# Designing a minibinder against an integrase SAM-like N-terminal domain-containing protein

The target is an integrase SAM-like N-terminal domain-containing protein, or possibly one domain of it: MDITEALEQSQPGLVGRVKDAIHKHKLNQRSEQTYLHWITRFVLFNDMKDPDALANEDRQKFLDYLSERMRVSRARFNQASQALTFFYEDVLGKTPAGDNGCAAA

The starting design is a minibinder of 94 residues: SREERRELLLRALFEEALREGDDEVQAIVFLLQVLAGTEDEEAKREIALRAYRLFRRRGYSEEEAKERLARAVYGGNPSEEERRRFYRWLDEAQ

Folding the sequences together gives this model.
């Protein structure tokens, strides 16, 4: 079973949301695979927590773990950071504090 | 169950690492490093024991499997106390 199938079974609907965001931003298949990989590791790190309940602190804890405990290369750290930024902003719809787009309506 | 969903993801990441040409042992160690930052100690114990069994099934000696897992859990070079505590913990979990 590949990562895509496993993530869909573990978190129903999440893969579809990721793929929709990939297509919307016209990202290629390599980016999709890389992002799904890091999203899967992040979900595991947070013990299968509901993705919509994830906070900014959860992302920071994961990134700190990668840099401080695992000591991944700068390149892999940047890759993970980029993948989680995509996940929060484009998949989960979590915007930086002060986004006025929806509040004006 | 949450345990079953967790195992699915761990297995999938492991299979990906094998497919990408990574050594099976390195893939398991890497997955353990990801999980060592979680606060769920029972989940960490279960995953560590499963990874240990996978190492042994692939032919790694008891000592090789324990050492690779210890390095994964403690982020590279565990102290002698950390290593000894982890080895005992793993022996007791079996």
């Amino acid at each position: 079973m590949d990562i895509t199938e496993a993530l869909e079974q573990s978190q129903p609907g999440l893969v579809g949301r990721v793929k929709d965001a990939i297509h919307k931003h016209k990202l290629n298949q390599r980016s999709e695979q890389t992002y799904l990989h890091w999203i899967t590791r992040f979900v595991l790190f947070n013990d299968m927590k509901d993705p919509d309940a994830l906070a900014n602190e959860d992302r920071q804890k994961f990134l700190d773990y990668l840099s401080e405990r695992m000591r991944v290369s700068r390149a892999r750290f940047n890759q993970a950071s980029q993948a989680l930024t995509f996940f929060y902003e484009d998949v989960l719809g979590k915007t930086p504090a002060g986004d006025n787009g929806c509040a004006a309506a | 169950s949450r345990e079953e969903r967790r195992e699915l993801l761990l297995r999938a990441l492991f299979e990906e690492a094998l497919r990408e040409g990574d050594d099976e042992v390195q893939a398991i160690v890497f997955l353990l490093q990801v999980l060592a930052g979680t606060e769920d100690e029972e989940a960490k114990r279960e995953i560590a024991l499963r990874a240990y069994r996978l190492f042994r099934r692939r032919g790694y000696s008891e000592e090789e499997a324990k050492e690779r897992l210890a390095r994964a859990v403690y982020g590279g070079n565990p102290s002698e106390e950390e290593r000894r505590r982890f080895y005992r913990w793993l022996d007791e979990a079996q």

The site on the target is mostly helical. It offers nonpolar side chains (I3, V43, L44, M48, M70, V72), polar ones (S10, H37, Y65, S73) and charged ones (R41, D47, R71, R76). All complexes here are modeled, and every binding outcome is a prediction rather than a measurement.

Each mutant is compared with its parent, the best design so far. The first parent is the starting design, which has no reliable position on the target. Residues belong to the binder unless labeled as the target's.

## 1. Q33G

Flag on Q33G: probably no change in predicted affinity. Removing this helix 2 side chain leaves a glycine that only grazes target Y65. The starting design remains the parent.

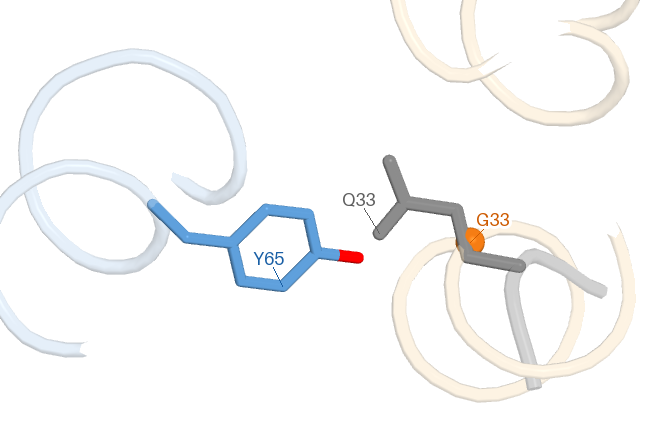
Q33G near target Y65, with the old binder laid onto the new pose, the old side chain in gray, the new residue in orange and the target in blue. In every panel, a dashed line is a polar contact in that particular model; the description keeps to bonds found in a majority of the models.

## 2. L8F/L10F/A36D

With L8F/L10F/A36D, predicted binding weakens. Two helix 1 leucines become bulkier aromatics, and a loop alanine becomes acidic. Neither mutant nor parent docks convincingly, so contacts cannot explain the loss, and the substitutions are dropped.

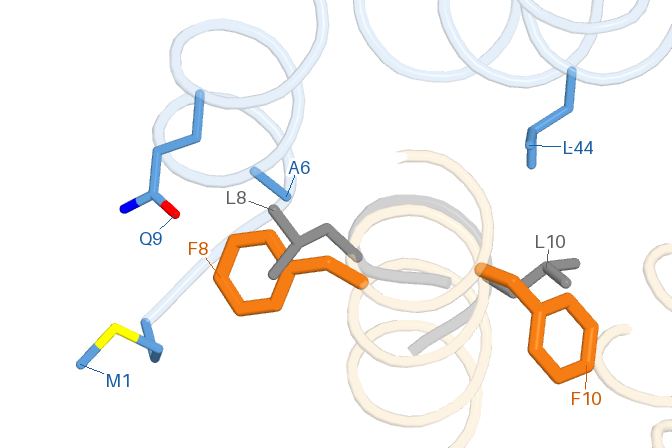
L8F and L10F with target M1, A6, Q9 and L44.

## 3. A12G/L35M/A36G

What A12G/L35M/A36G produces is far tighter predicted binding. The binder now has a defined pose, with M35 in helix 2 resting against target L44. G12 in helix 1 lightly touches target M1, I3 and A6, while loop residue G36 brushes target Y65.

The glycines may allow a closer approach, and flexible methionine suits a nonpolar surface, but this mutant cannot separate their contributions. All three are carried forward.

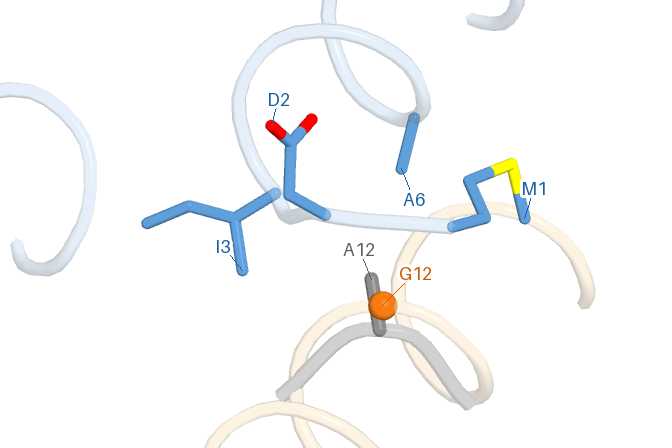
A12G with target M1, D2, I3 and A6.

## 4. R5H/L8Q/V73F

The R5H/L8Q/V73F variant is predicted to bind the target far worse. In the parent's helix 1, R5 packs against and hydrogen-bonds to target S10 and M48, while L8 lies on target M1, Q9 and S10. The shorter H5 touches target Q9 and S10 without those bonds, and Q8 trades leucine's packing for a hydrogen bond to target Q9.

F73 in helix 4 finds no lasting partner, and L9 and V34 also lose packing. A loosened helix 1 is a plausible cause, and the parent stays.

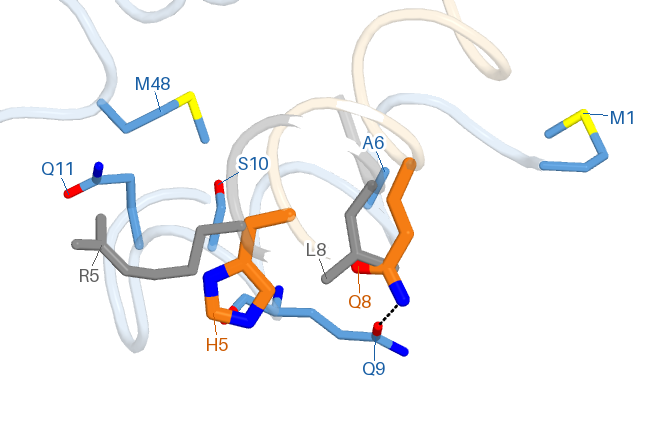
R5H and L8Q with target M1, Q9, S10 and M48.

## 5. L8I/T38P/E39D

In the L8I/T38P/E39D variant, predicted recognition of the target is far poorer, and no reliable pose remains. Isoleucine branches closer to the backbone than L8 and may fit its patch less well. In the loop, proline removes the hydroxyl with which T38 bonds to target D47, while E39 had only glancing contacts. The blame cannot be divided, and none is kept.

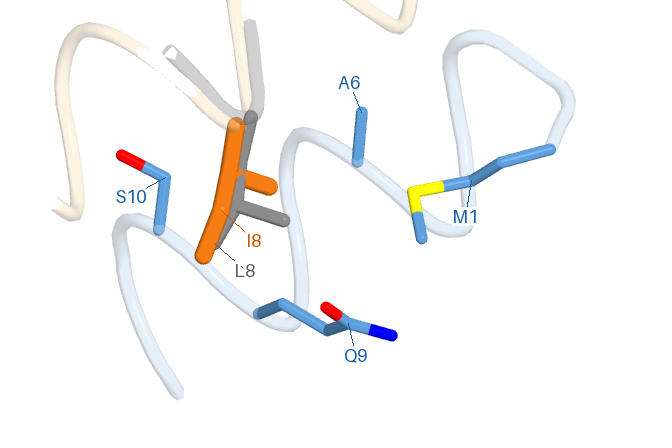
L8I with target M1, A6, Q9 and S10.

## 6. R5V/M35F/D40P

Flag on R5V/M35F/D40P: a large predicted affinity loss. Valine lacks the reach of R5 toward target M48, and phenylalanine puts a rigid ring where M35 met target L44. Proline removes a negative charge near target D47 but constrains the loop. The mutant no longer docks clearly, so the cause stays uncertain and the parent stands.

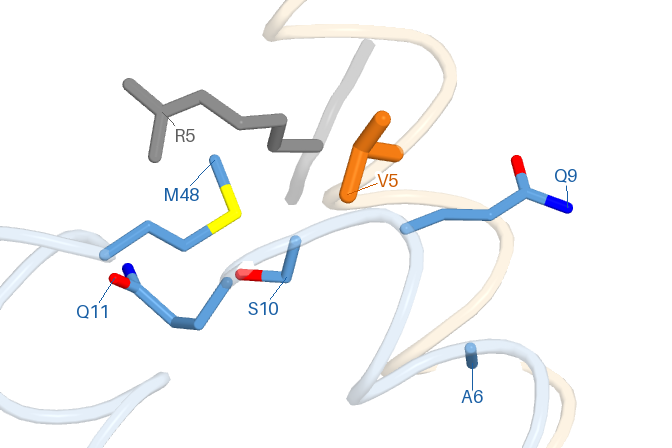
R5V with target Q9, S10, Q11 and M48.

## 7. D22L

With D22L, predicted binding improves. Neither aspartate nor leucine at this loop position keeps contact with the target, but elsewhere the G36 backbone gains a hydrogen bond to target Y65. The effect appears indirect, perhaps through the way the loop positions the helices. L22 joins the parent.

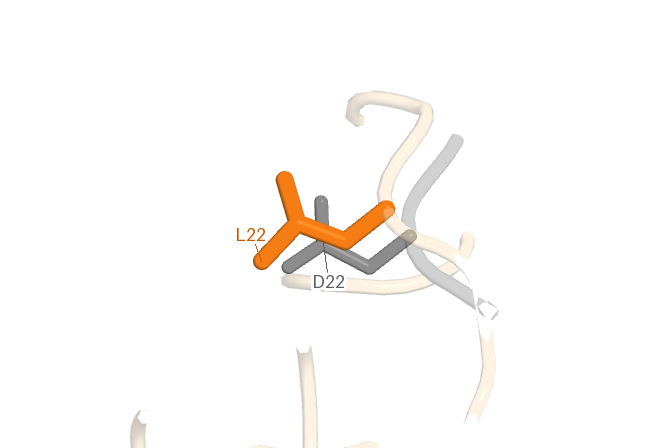
D22L, with no target residue near enough to be drawn.

## 8. G12A

What G12A produces is essentially unaltered predicted binding. The restored methyl group packs against target I3, and the Y74 backbone gains a hydrogen bond to target R69, while G36 loses its bond to target Y65. These changes may offset one another. Glycine seems dispensable in this background, though the parent retains it.

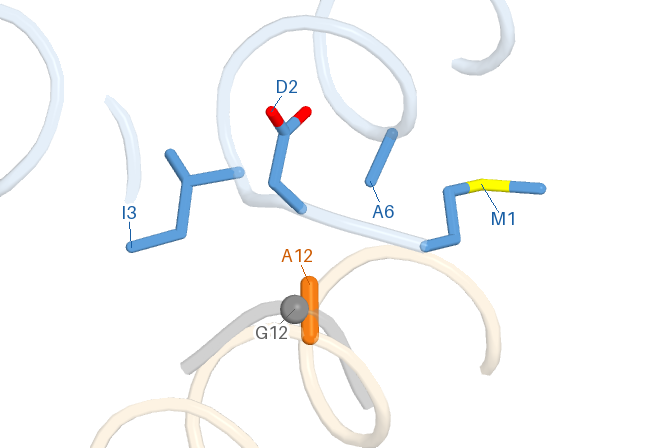
G12A with target M1, D2, I3 and A6.

## 9. R2E/V73H/R85E

The R2E/V73H/R85E variant is predicted to bind the target better. Where V73 only grazed target R69, H73 packs against target M70 and hydrogen-bonds to its backbone. In helix 5, R85 had no steady partner, whereas the oppositely charged E85 forms a salt bridge with target R71. Y74 also engages target R71 and V72.

In helix 1, E2 still lies against target M48 but brings a like charge near target D47, which now pairs with R6. Some packing on target L44 and M48 is lost, including that of M35. The new polar contacts may outweigh these costs, and all three substitutions are carried forward as a set.

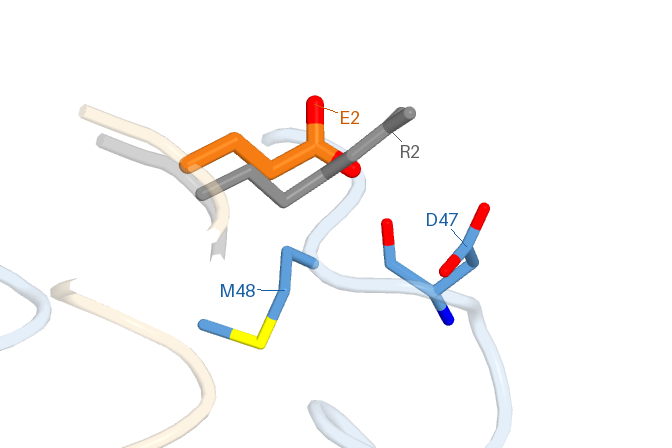
R2E with target D47 and M48.

## 10. G12A

In the G12A variant of this new parent, predicted recognition is poorer. A12 again meets target I3, R6 and M35 regain target L44, and T38 bonds to target D47. However, R6 loses its salt bridge, and L8 leaves target S10.

The methyl group may nudge helix 1 away from an arrangement particular to this parent, which would explain why the same substitution was neutral earlier. G12 stays.

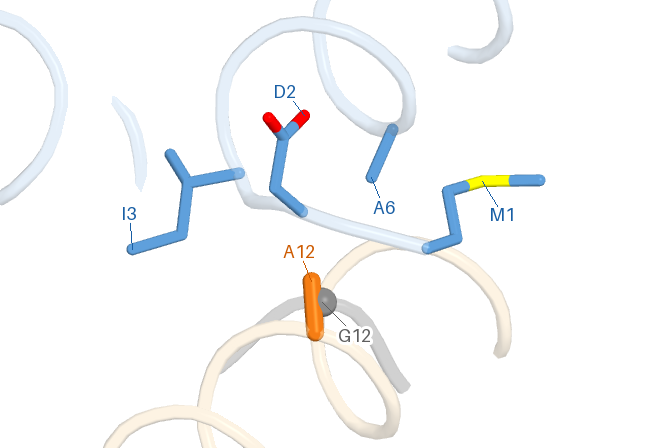
G12A beside target M1, D2, I3 and A6.

## 11. E16Y

Flag on E16Y: a predicted affinity loss. E16 in helix 1 lies against target I3 and hydrogen-bonds to target H37. Tyrosine packs against that histidine but gives up both original interactions, and the R6 salt bridge goes too. Added packing elsewhere apparently does not compensate, so E16 is retained.

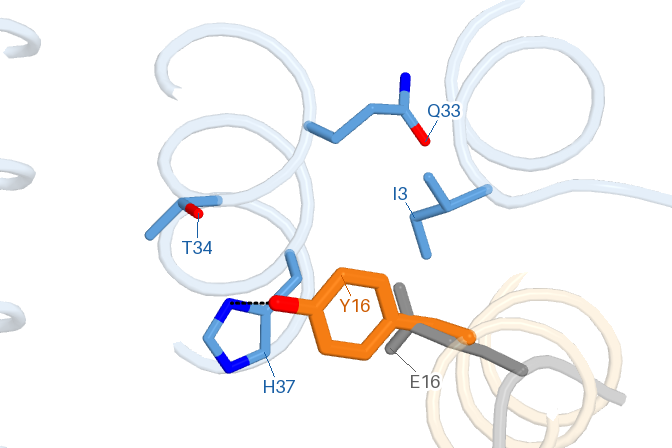
E16Y with the target's I3, Q33, T34 and H37.

## 12. V34D

With V34D, predicted binding weakens sharply. V34 in helix 2 sits against target R41 and L44. Aspartate gains a salt bridge to the arginine but loses the leucine, and the more distant Y74 and E81 also lose contacts. Stripping water from a carboxylate beside a nonpolar patch probably costs more than the ion pair returns. The parent keeps valine.

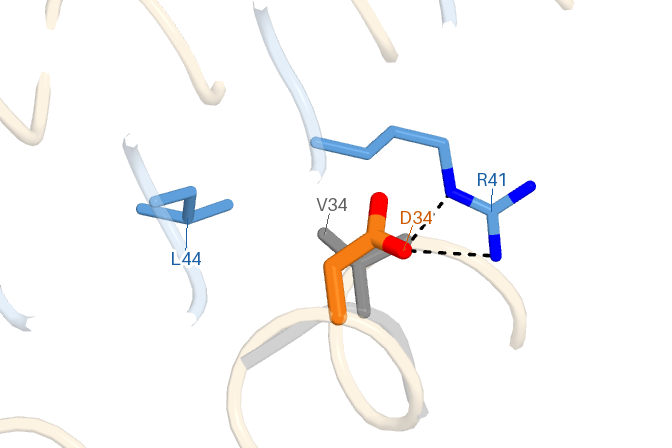
V34D with target R41 and L44.

## 13. G12A/E15S/E46R

What G12A/E15S/E46R produces is weaker predicted binding. S15 gives up a faint contact with target M1, and position 46 in helix 3 has no steady partner before or after. A12 meets target I3, while R6 and L8 lose the same contacts as in mutant 10. Alanine alone could therefore account for the result, and none of the three is kept.

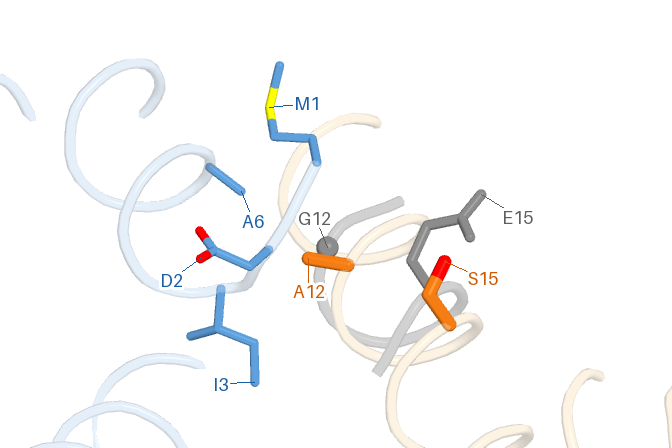
G12A and E15S with target M1, D2, I3 and A6.

## 14. E82M

The E82M variant is predicted to bind the target worse. E82 in helix 5 packs against target V72, S73 and R76, hydrogen-bonds to that serine's side chain and backbone, and forms a salt bridge with the arginine. Methionine has no carboxylate and holds none of these contacts. H73 also loses its bond to target M70, and the parent stands.

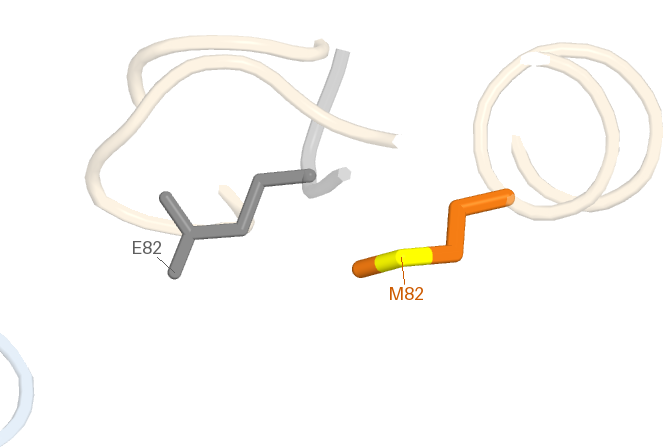
E82M, with the old binder laid onto the new pose and no target residue near enough to be drawn.

## 15. G12A/E46R/E82Q

In the G12A/E46R/E82Q variant, predicted recognition is poorer. Glutamine nearly matches glutamate in shape, yet Q82 keeps no lasting contact, which suggests that charge matters here. R46 has no partner, and A12 again touches target I3. Because G12A is unfavorable by itself in this parent, the loss cannot be assigned to E82Q alone. The set is discarded.

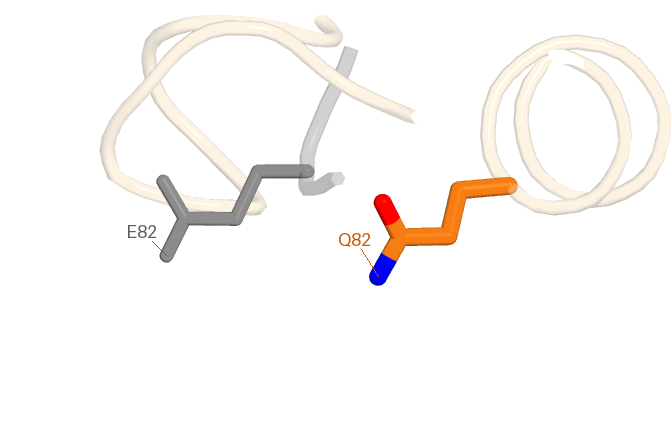
E82Q, with the old binder laid onto the new pose and no target residue close enough to show.

## 16. L8E/L9H/E85Y

Flag on L8E/L9H/E85Y: a large predicted affinity loss, with no dependable pose. In the parent, L9 nestles among target A6, L7, S10, T40, V43, L44 and M48, with L8 packed alongside. Polar replacements probably suit this largely nonpolar surface poorly, and tyrosine cannot reproduce the E85 salt bridge to target R71. Any of the three could contribute, and all are dropped.

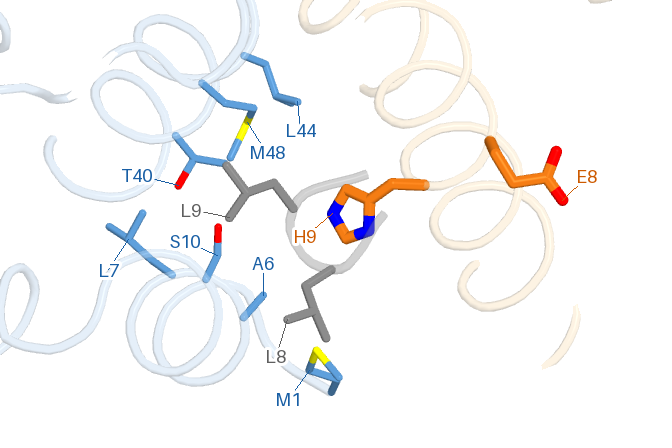
L9H and L8E, with the variant laid onto the parent's pose, near target M1, A6, L7, S10, T40, L44 and M48.

## 17. F30S

With F30S, predicted binding weakens. The F30 ring in helix 2 lies against target R41, a common pairing of aromatic and arginine side chains, and the small serine loses that contact. The R6 salt bridge and the hydrogen bonds from H73 and Y74 also disappear, suggesting that the ring helps seat the whole binder. F30 stays.

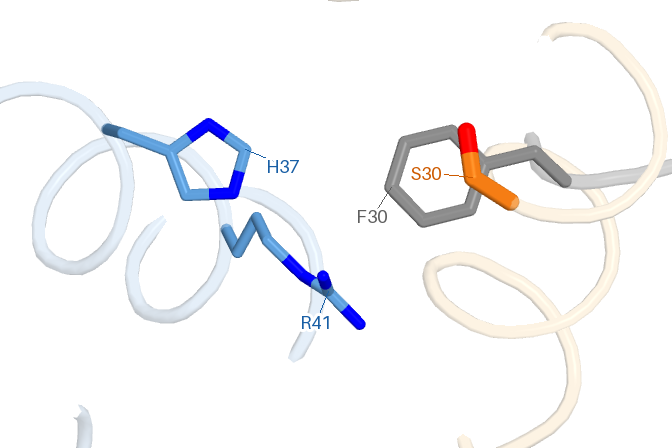
F30S with target H37 and R41.

## The final design and what this target wants

The best design is mutant 9, which carries R2E/A12G/D22L/L35M/A36G/V73H/R85E relative to the start. It has a confidently modeled interface and far better predicted binding than the starting design.

Final sequence: SEEERRELLLRGLFEEALREGLDEVQAIVFLLQVMGGTEDEEAKREIALRAYRLFRRRGYSEEEAKERLARAHYGGNPSEEERREFYRWLDEAQ

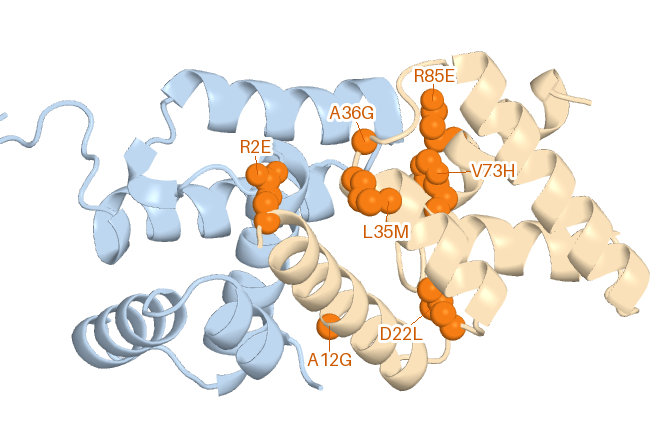
The final complex, with the target in pale blue, the binder in pale orange and the side chains that differ from the start as orange spheres.

The predictions favor a nonpolar center. L8, L9, L10 and L13 in helix 1, together with F30 and V34 in helix 2, cover the target's N-terminal segment and its surface around R41 and L44. Polar side chains border this center, with R5 at target S10, R6 at target D47 and E16 at target H37. Glycine is preferred at position 12 in the final background, and leucine at position 22 appears to help indirectly.

Along the target's stretch from M70 to R76, the predictions favor hydrogen bonds and complementary charge. H73 and Y74 bond to the target backbone, while E82 and E85 pair with target R76 and R71. Of these four, only E82 is tested by a single substitution.

The models argue against putting charged or polar groups into the nonpolar center, even when a salt bridge results, and against shrinking F30 or removing the carboxylates of E16 and E82. Shorter residues at position 5 and prolines in the loop after helix 2 also warrant caution, although they appear only alongside other substitutions.